# Reading an Interface: A Nanobody Against a Staphylococcal Regulator

The eye goes first to an aspartate on a helix of the target, with a second aspartate about one turn further along. Together they make a strongly negative patch, and a binder that settles here has to answer it. The target is a transcriptional regulator from Staphylococcus; the binder is a nanobody, which meets it mainly through three loops, CDR1, CDR2 and CDR3. Every complex discussed here is a computed model, and every binding outcome is a prediction drawn from such models, not a measurement.

Target sequence: MDSQSIFNHLTAIYRPYTKFFQPVFEEFDVYPAQWLVLKDIAQNAPTTLVQISKRRAIEKPTTRKILKVLSDKSLLTIELGEDKREKLLSFSEKGQQLYGAINTRICDVQDKIIENTGLSDDELNYAIQVIQKIHEQIINMEE

Starting nanobody: QVQLVESGGGLVQPGRSLRLSCAASGYTFAFANVAWYRQAPGKQRELVASIRGDDKTKYADSVKGRFTISRDNGKNTVYLQMNSLKPEDTAVYYCNVDNSSYWGQGTQVTVSS

The predicted pose of the binder on its target:
């Protein structure tokens, strides 16, 4: 097995995969970058602008603009942290509803893609473990 | 702060039933994807059951027909009804929301004579 082959396939999947979500984003009037921030909040709340910026590799001014749009739509709650200098971001109830609706449509797309492959649960679980191991190795090398 | 609390575990004989609960604070389950995982000593954490925000469910083959995942939005709680328990079901059970980094302490289930 050639190491380059794994990474070539991972990169070849990403762009066609994300294009399947364009109709979902249009339906909910959400841009791809806003979705990345919503997803980050779902996975990491309570979180901060700085943490979102780092995890998503989005510059702080751009992250701030996205959070402003989300906040203006009443999708976020903001609380002061223990030292009162950091703002902790979480979803409002409206934000959770929007995230859940978009995520359901994304799950429908993902389920359709996987079902059409004919892959078994065992094959999928093994693939997940392989990808997780590679991901963990890359993260450890960044330190 | 989002906190997940698993409960309902215990020591039971094979063939008996348990109902696990996952309660959240700081997060509303009503629209979330919630999953139960389990981890036996020396083994990897594995998916047991999941429920999507639209209530579509999935189960691992090893528990299909015996376990049922459900949601009570009024109590902000997700349940795992575990029937016909086997010694192989012995593990610490964890819930997880939206594939997040948040994990509770888990609840121990031990099935033995």
């Amino acid at each position: 097995m050639d190491s380059q082959s794994i990474f070539n396939h991972l990169t070849a999947i990403y762009r066609p995969y994300t294009k399947f979500f364009q109709p979902v984003f249009e339906e909910f009037d959400v841009y791809p970058a806003q979705w990345l921030v919503l997803k980050d909040i779902a996975q990491n709340a309570p979180t901060t602008l700085v943490q979102i910026s780092k995890r998503r590799a989005i510059e702080k001014p751009t992250t701030r603009k996205i959070l402003k749009v989300l906040s203006d739509k009443s999708l976020l709650t903001i609380e002061l942290g223990e030292d009162k200098r950091e703002k902790l971001l979480s979803f409002s109830e409206k934000g959770q509803q929007l995230y859940g609706a978009i995520n359901t449509r994304i799950c429908d797309v993902q389920d359709k893609i996987i079902e059409n492959t004919g892959l078994s649960d065992d094959e999928l679980n093994y693939a997940i473990q392989v990808i997780q191991k590679i991901h963990e190795q890359i993260i450890n090398m960044e330190e | 702060q989002v906190q997940l609390v698993e409960s309902g575990g215990g020591l039971v004989q094979p063939g008996r039933s348990l109902r696990l609960s996952c309660a959240a604070s700081g997060y509303t389950f009503a629209f979330a994807n919630v999953a139960w995982y389990r981890q036996a000593p020396g083994k990897q954490r594995e998916l047991v059951a999941s429920i999507r925000g639209d209530d579509k469910t999935k189960y691992a083959d090893s528990v299909k027909g015996r376990f049922t995942i459900s949601r009570d939005n009024g109590k902000n709680t997700v349940y795992l009804q575990m029937n016909s328990l086997k010694p192989e079901d012995t593990a610490v059970y964890y819930c997880n929301v939206d594939n997040s980094s948040y994990w509770g302490q888990g609840t121990q289930v031990t099935v033995s004579s």

Residues are numbered sequentially along each chain as shown, not by an antibody scheme.

## The starting contacts

The aspartates are the target's Asp108 and Asp111. In the starting model, the binder's Arg52 (CDR2) forms salt bridges with both, and its Lys56 and Lys58 pair with Asp111. CDR1 lies over the target's Gln96 and Gln97, while CDR3 reaches Asn44 and Tyr99. Each round changes the current lead, and a change is kept only if the prediction improves.

## CDR1 at Gln96, CDR2 at Asp111, CDR3 at Asn44

Round 1 is Y27F, in CDR1. The Y27F variant is thought to leave this binder less able to bind the target, so the starting design stays the lead. Tyr27 makes only light contact with the target's Ala42 and Gln96. The change removes just a hydroxyl, and losing that polar group may matter beside a glutamine. The variant's own placement is too uncertain to show what replaces the old contact.

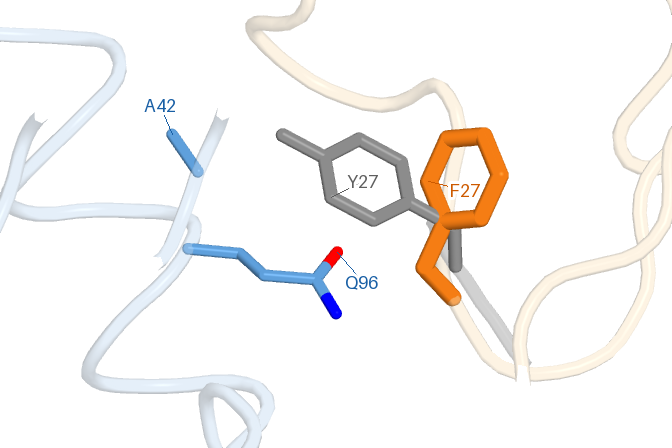
Close-up of Y27F near the target's Ala42 and Gln96, with the old side chain in gray, the new one in orange and the target's residues in blue. In every panel, a dashed line is a polar contact in that particular model; only those that persist from model to model count as bonds in the text.

Round 2 pairs K58H in CDR2 with Y102F in CDR3. What the pair does to binding, by prediction, is weaken it, and the lead is unchanged. Lys58 forms a salt bridge with the target's Asp111; Tyr102 lies against Asn44 and hydrogen-bonds to its backbone. Histidine is often uncharged near neutral pH, and phenylalanine has no hydroxyl to hydrogen-bond, so either loss could contribute. The two changes are not separated, and the modeled placement is unreliable.

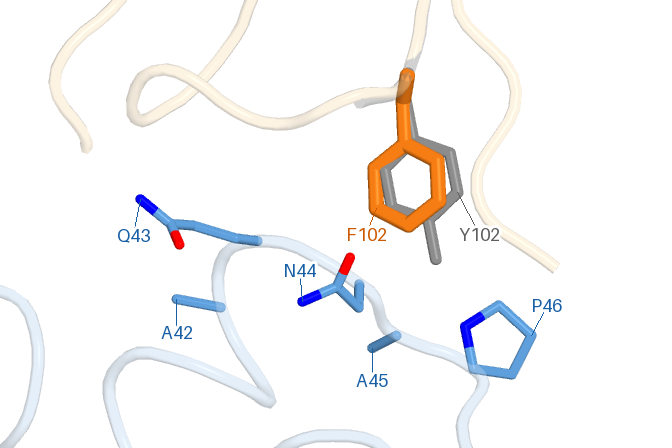
Close-up of Y102F near the target's Ala42, Gln43, Asn44, Ala45 and Pro46.

Round 3 is F31D, in CDR1. Set against the current lead, the variant is predicted to be the inferior binder, and Phe31 stays. That ring covers the target's Gln96 and Gln97. Aspartate is small and charged, so it probably cannot supply the same aromatic surface, though no dependable placement shows where it goes.

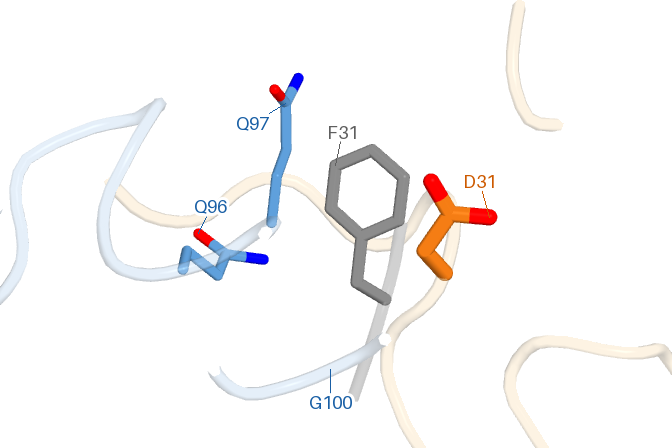
Close-up of F31D near the target's Gln96, Gln97 and Gly100.

## CDR3 from Asn44 to Tyr99

Round 4 is Y102R. Against the current lead, it is predicted to leave a better binder, and it becomes the new lead. The contacts do not readily explain this. Tyr102 gives up its hydrogen bond to the backbone of the target's Asn44, and Arg102 only grazes Gln43 and Ala45. Elsewhere, the binder's Tyr27 now rests against Gln96, which may help.

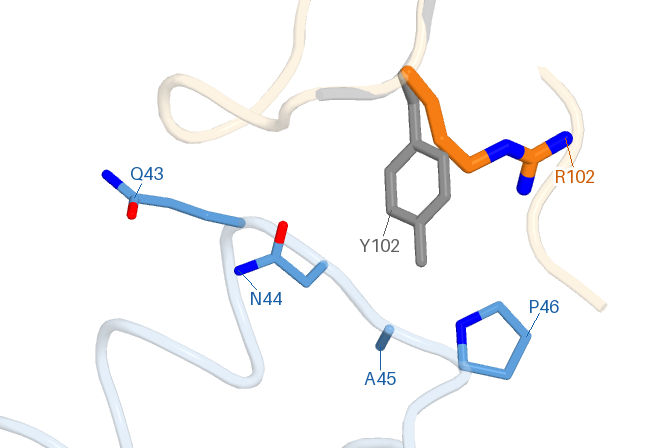
Close-up of Y102R near the target's Gln43, Asn44, Ala45 and Pro46.

Round 5 is D98I. So, the D98I variant versus the current lead: the variant is predicted to bind much more weakly, and Asp98 is retained. Asp98 sits against the target's Tyr99. Isoleucine is greasy and uncharged, and probably a poor stand-in for a polar side chain here, but the variant's uncertain placement leaves its new surroundings unknown.

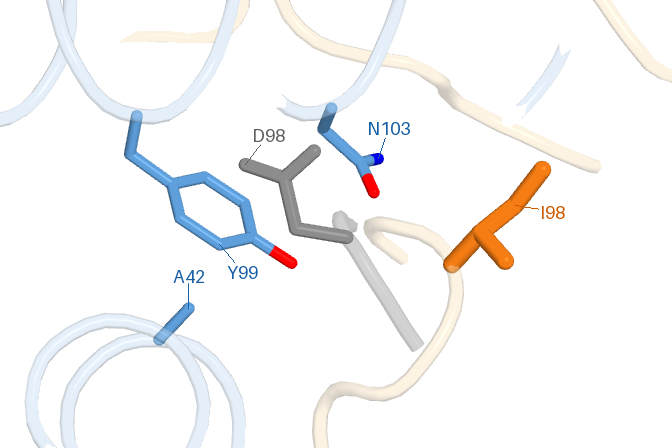
Close-up of D98I near the target's Ala42, Tyr99 and Asn103.

Round 6 is S100T. Against the target, the variant is predicted to perform worse than the current lead, which stands. Serine and threonine both rest on the target's Gln43, so the local contact survives. The whole binder shifts, however. Tyr27 moves from Gln96 to Ala42, Thr28 loses its backbone hydrogen bond to Gln96, and Ser101 loses a backbone-to-backbone hydrogen bond with Gln43. Those lost hydrogen bonds are the likelier cost.

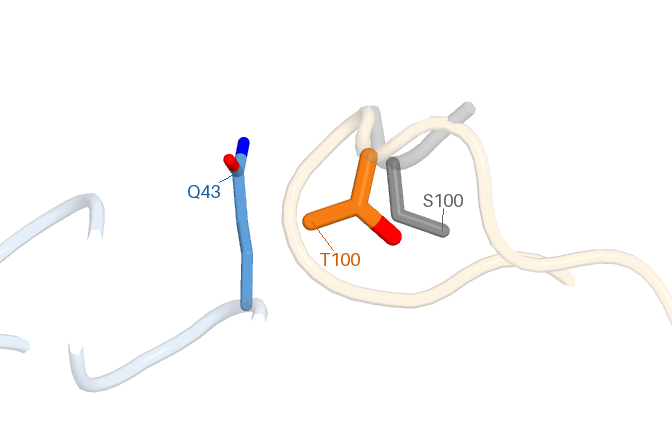
Close-up of S100T near the target's Gln43.

## CDR1 along Glu93, Gln96 and Gln97

Round 7 combines Y27L and F31P. The double variant is thought to leave this binder less able to bind the target, and neither change is kept. Before, Tyr27 lies on the target's Gln96, and Phe31 covers Gln96 and Gln97. Afterward, Leu27 only brushes Gln96, and Pro31 sits against Gly100 instead. The loss of two aromatic rings is a plausible cause, but the pair cannot be divided into separate effects.

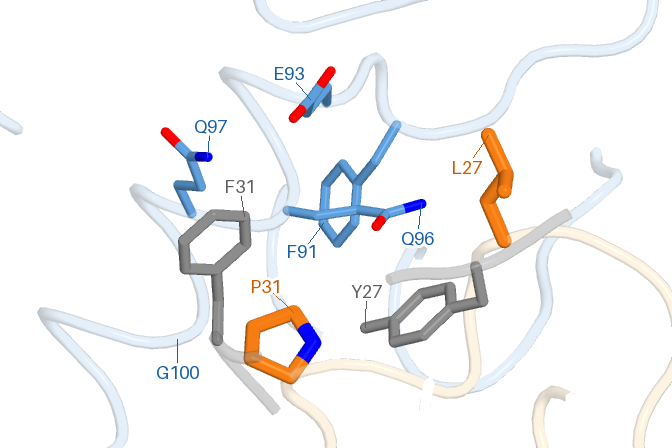
Close-up of Y27L and F31P near the target's Phe91, Glu93, Gln96, Gln97 and Gly100.

Round 8 is G26V. What G26V does to binding, by prediction, is weaken it, so Gly26 remains. Glycine makes a slight contact with the target's Gln96, and valine makes no lasting contact with the target at all. So small a loss explains little by itself; valine's added bulk may also disturb the loop.

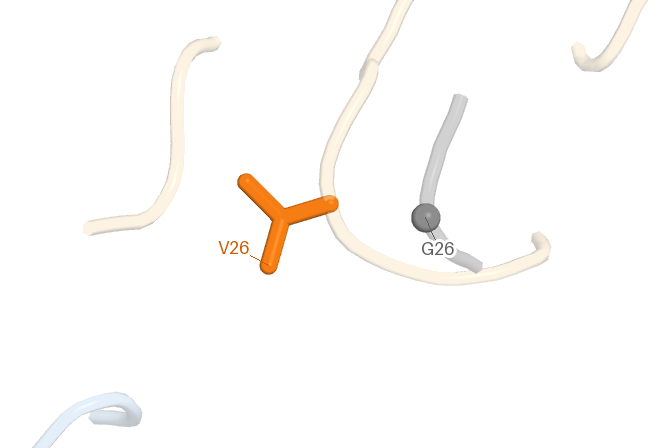
Close-up of G26V, with no target residue close enough to be drawn.

Round 9 is F31Y. Set against the current lead, the variant is predicted to be superior, and it takes over as lead. Tyr31 keeps the ring's contact with the target's Gln96 and Gln97, extends it to Glu93, and adds hydrogen bonds to Glu93 and Gln97. The likely reason is simple: tyrosine keeps the aromatic surface and brings a hydroxyl to a polar neighborhood.

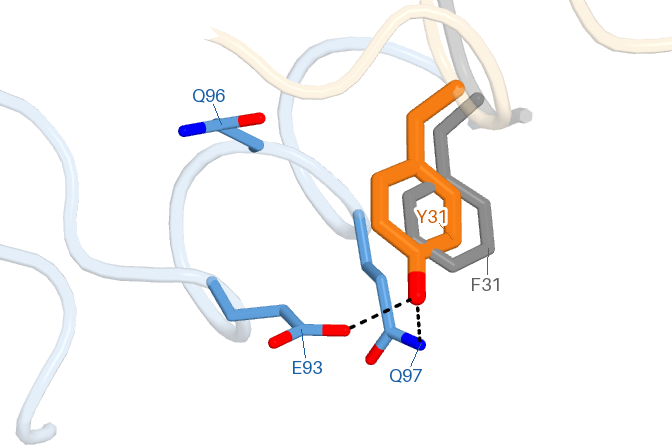
Close-up of F31Y near the target's Glu93, Gln96 and Gln97.

## Tyr99 and the acidic helix

Round 10 tries D98I again, now on the improved lead. Against that lead, it is predicted to leave a far poorer binder, and Asp98 stays. This time the model shows more: Ile98 keeps no lasting contact with the target, where Asp98 lies against Tyr99. The binder's Asn99 gains contact with Gln43, but Tyr31 loses its hydrogen bond to Glu93 and its contact with Gln96. Losing the polar group beside Tyr99 probably costs more than the new contact returns.

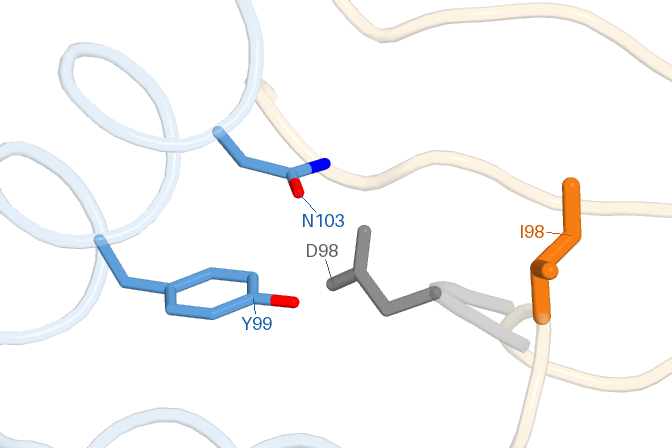
Close-up of D98I, on the later lead, near the target's Tyr99 and Asn103.

Round 11 is R52K, in CDR2. So, the R52K variant versus the current lead: the variant is predicted to bind more weakly, and Arg52 stays. Yet Lys52 still touches the target's Cys107, reaches Thr104, and forms salt bridges with both Asp108 and Asp111. Ser101 does lose a hydrogen bond to Asn44, but Asp98 gains one to Asn103 and Asp61 gains one from its backbone to Asp121. The contacts do not explain this result.

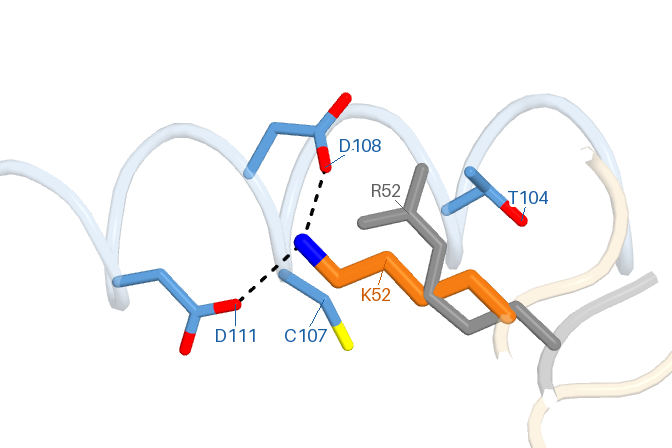
Close-up of R52K near the target's Thr104, Cys107, Asp108 and Asp111.

## CDR1 and CDR3 side by side

Round 12 is Y27D. Against the target, the variant is predicted to perform far worse than the current lead, so Tyr27 is kept. Tyr27 rests on the target's Gln96; Asp27 only skims Ala45 and Ser90, and the binder shifts. New contacts form, including a hydrogen bond from Asn33 to Asn103, but Tyr31 loses its hydrogen bond to Glu93, and Thr28 its backbone hydrogen bond to Gln96. A small, charged residue probably cannot replace the tyrosine ring.

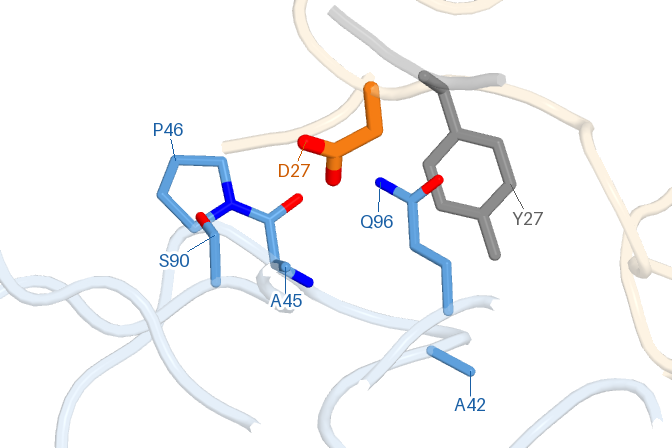
Close-up of Y27D near the target's Ala42, Ala45, Pro46, Ser90 and Gln96.

Round 13 joins T28N in CDR1 with S100N in CDR3. The double variant is thought to leave this binder better able to bind the target, and both changes enter the lead. Asn28 keeps the backbone hydrogen bond to the target's Gln96 and adds a side-chain one to Glu93. Asn100 still rests on Gln43 and hydrogen-bonds to the backbone of Ala42. Arg102 now hydrogen-bonds to the backbone of Asn44 and Pro46. Asparagine's polar amide suits such partners, but the credit cannot be split.

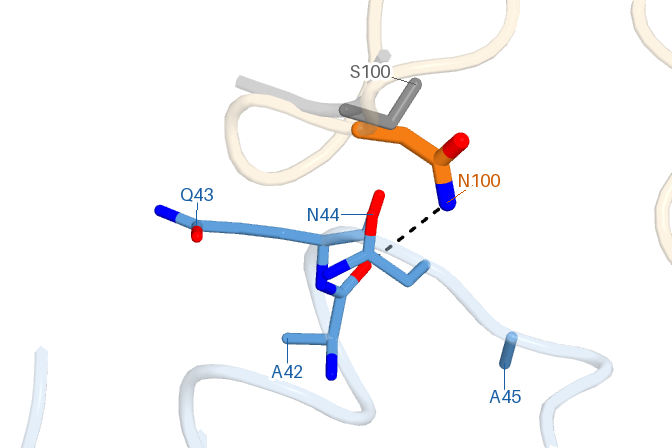
Close-up of S100N near the target's Ala42, Gln43, Asn44 and Ala45.

Round 14 is A32F, in CDR1. What A32F does to binding, by prediction, is strengthen it, and it becomes the new lead. Ala32 has no lasting contact with the target, whereas Phe32 lies against Phe91, Gln96 and Tyr99. Tyr27 trades its contact with Gln96 for a hydrogen bond to the backbone of Ala42, and Asp98 gains a hydrogen bond to Tyr99. The new aromatic surface beside two aromatic residues is the likeliest source of the gain.

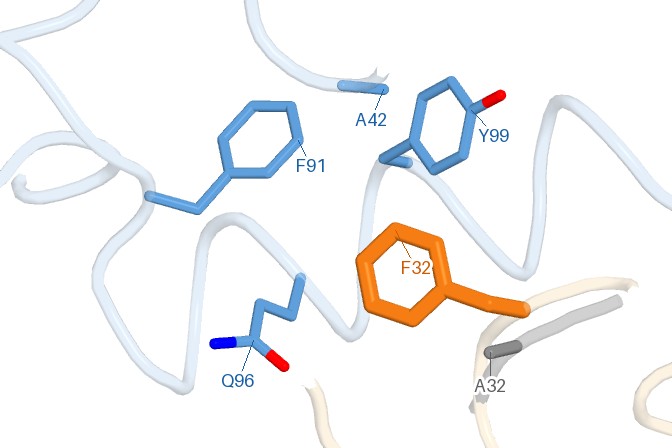
Close-up of A32F near the target's Ala42, Phe91, Gln96 and Tyr99.

Round 15 combines R52K with D98I. Set against the current lead, the double variant is predicted to be far inferior, and neither change is kept. Lys52 preserves the salt bridges to the target's Asp108 and Asp111. Ile98, by contrast, loses both the hydrogen bond and the contact with Tyr99, while Phe32 leaves Phe91 and Asn100 leaves Gln43. This pair does not separate the two effects, but D98I alone is also predicted to be far worse.

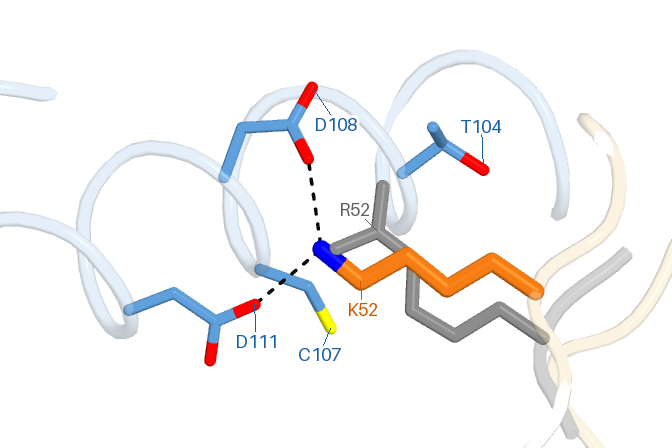
Close-up of R52K, made together with D98I, near the target's Thr104, Cys107, Asp108 and Asp111.

## The whole interface

The overall best is the lead from round 14, carrying T28N, F31Y, A32F, S100N and Y102R. It is predicted to bind far better than the starting design, though the model is only moderately sure of its interface.

Final nanobody: QVQLVESGGGLVQPGRSLRLSCAASGYNFAYFNVAWYRQAPGKQRELVASIRGDDKTKYADSVKGRFTISRDNGKNTVYLQMNSLKPEDTAVYYCNVDNNSRWGQGTQVTVSS

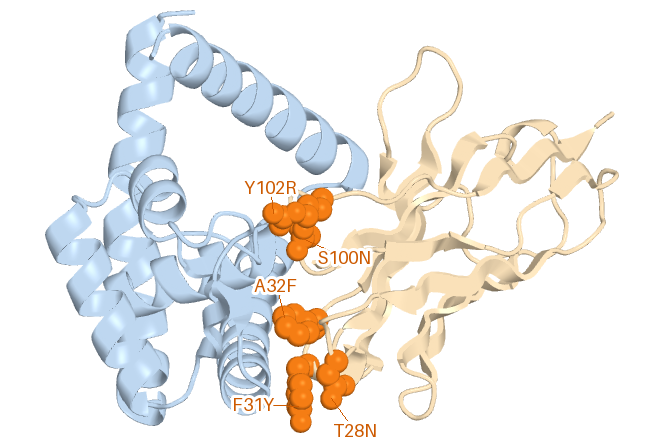
The whole final complex, with the target in pale blue, the binder in pale orange, and the side chains that differ from the start shown as orange spheres.

## What this target wants from a binder

In CDR1, the predictions favor aromatic side chains that can also hydrogen-bond. Tyrosine is the best residue tried at both 27 and 31. At 31 it improves on phenylalanine, and aspartate is worse at either position. Phenylalanine at 32 is favored over alanine, beside the target's Phe91 and Tyr99. Glycine at 26 is favored over valine.

In CDR2, the acidic helix favors positive charge, with arginine preferred to lysine at 52 for reasons the contacts leave open. Lys56 and Lys58 also pair with Asp111, but Lys56 is never varied and Lys58 only alongside another change. The binder's Asp54 and Asp61 sit near the target's Asp108 and Asp121, where like charges should repel; neither is tested.

In CDR3, the clearest warning is to keep Asp98 beside Tyr99 and avoid isoleucine there. Arginine at 102 is favored over tyrosine, and in the final model it hydrogen-bonds to the backbone of Asn44, Ala45 and Pro46. Asparagine at 28 and 100 is favored only as a pair, so the share owed to each remains unknown.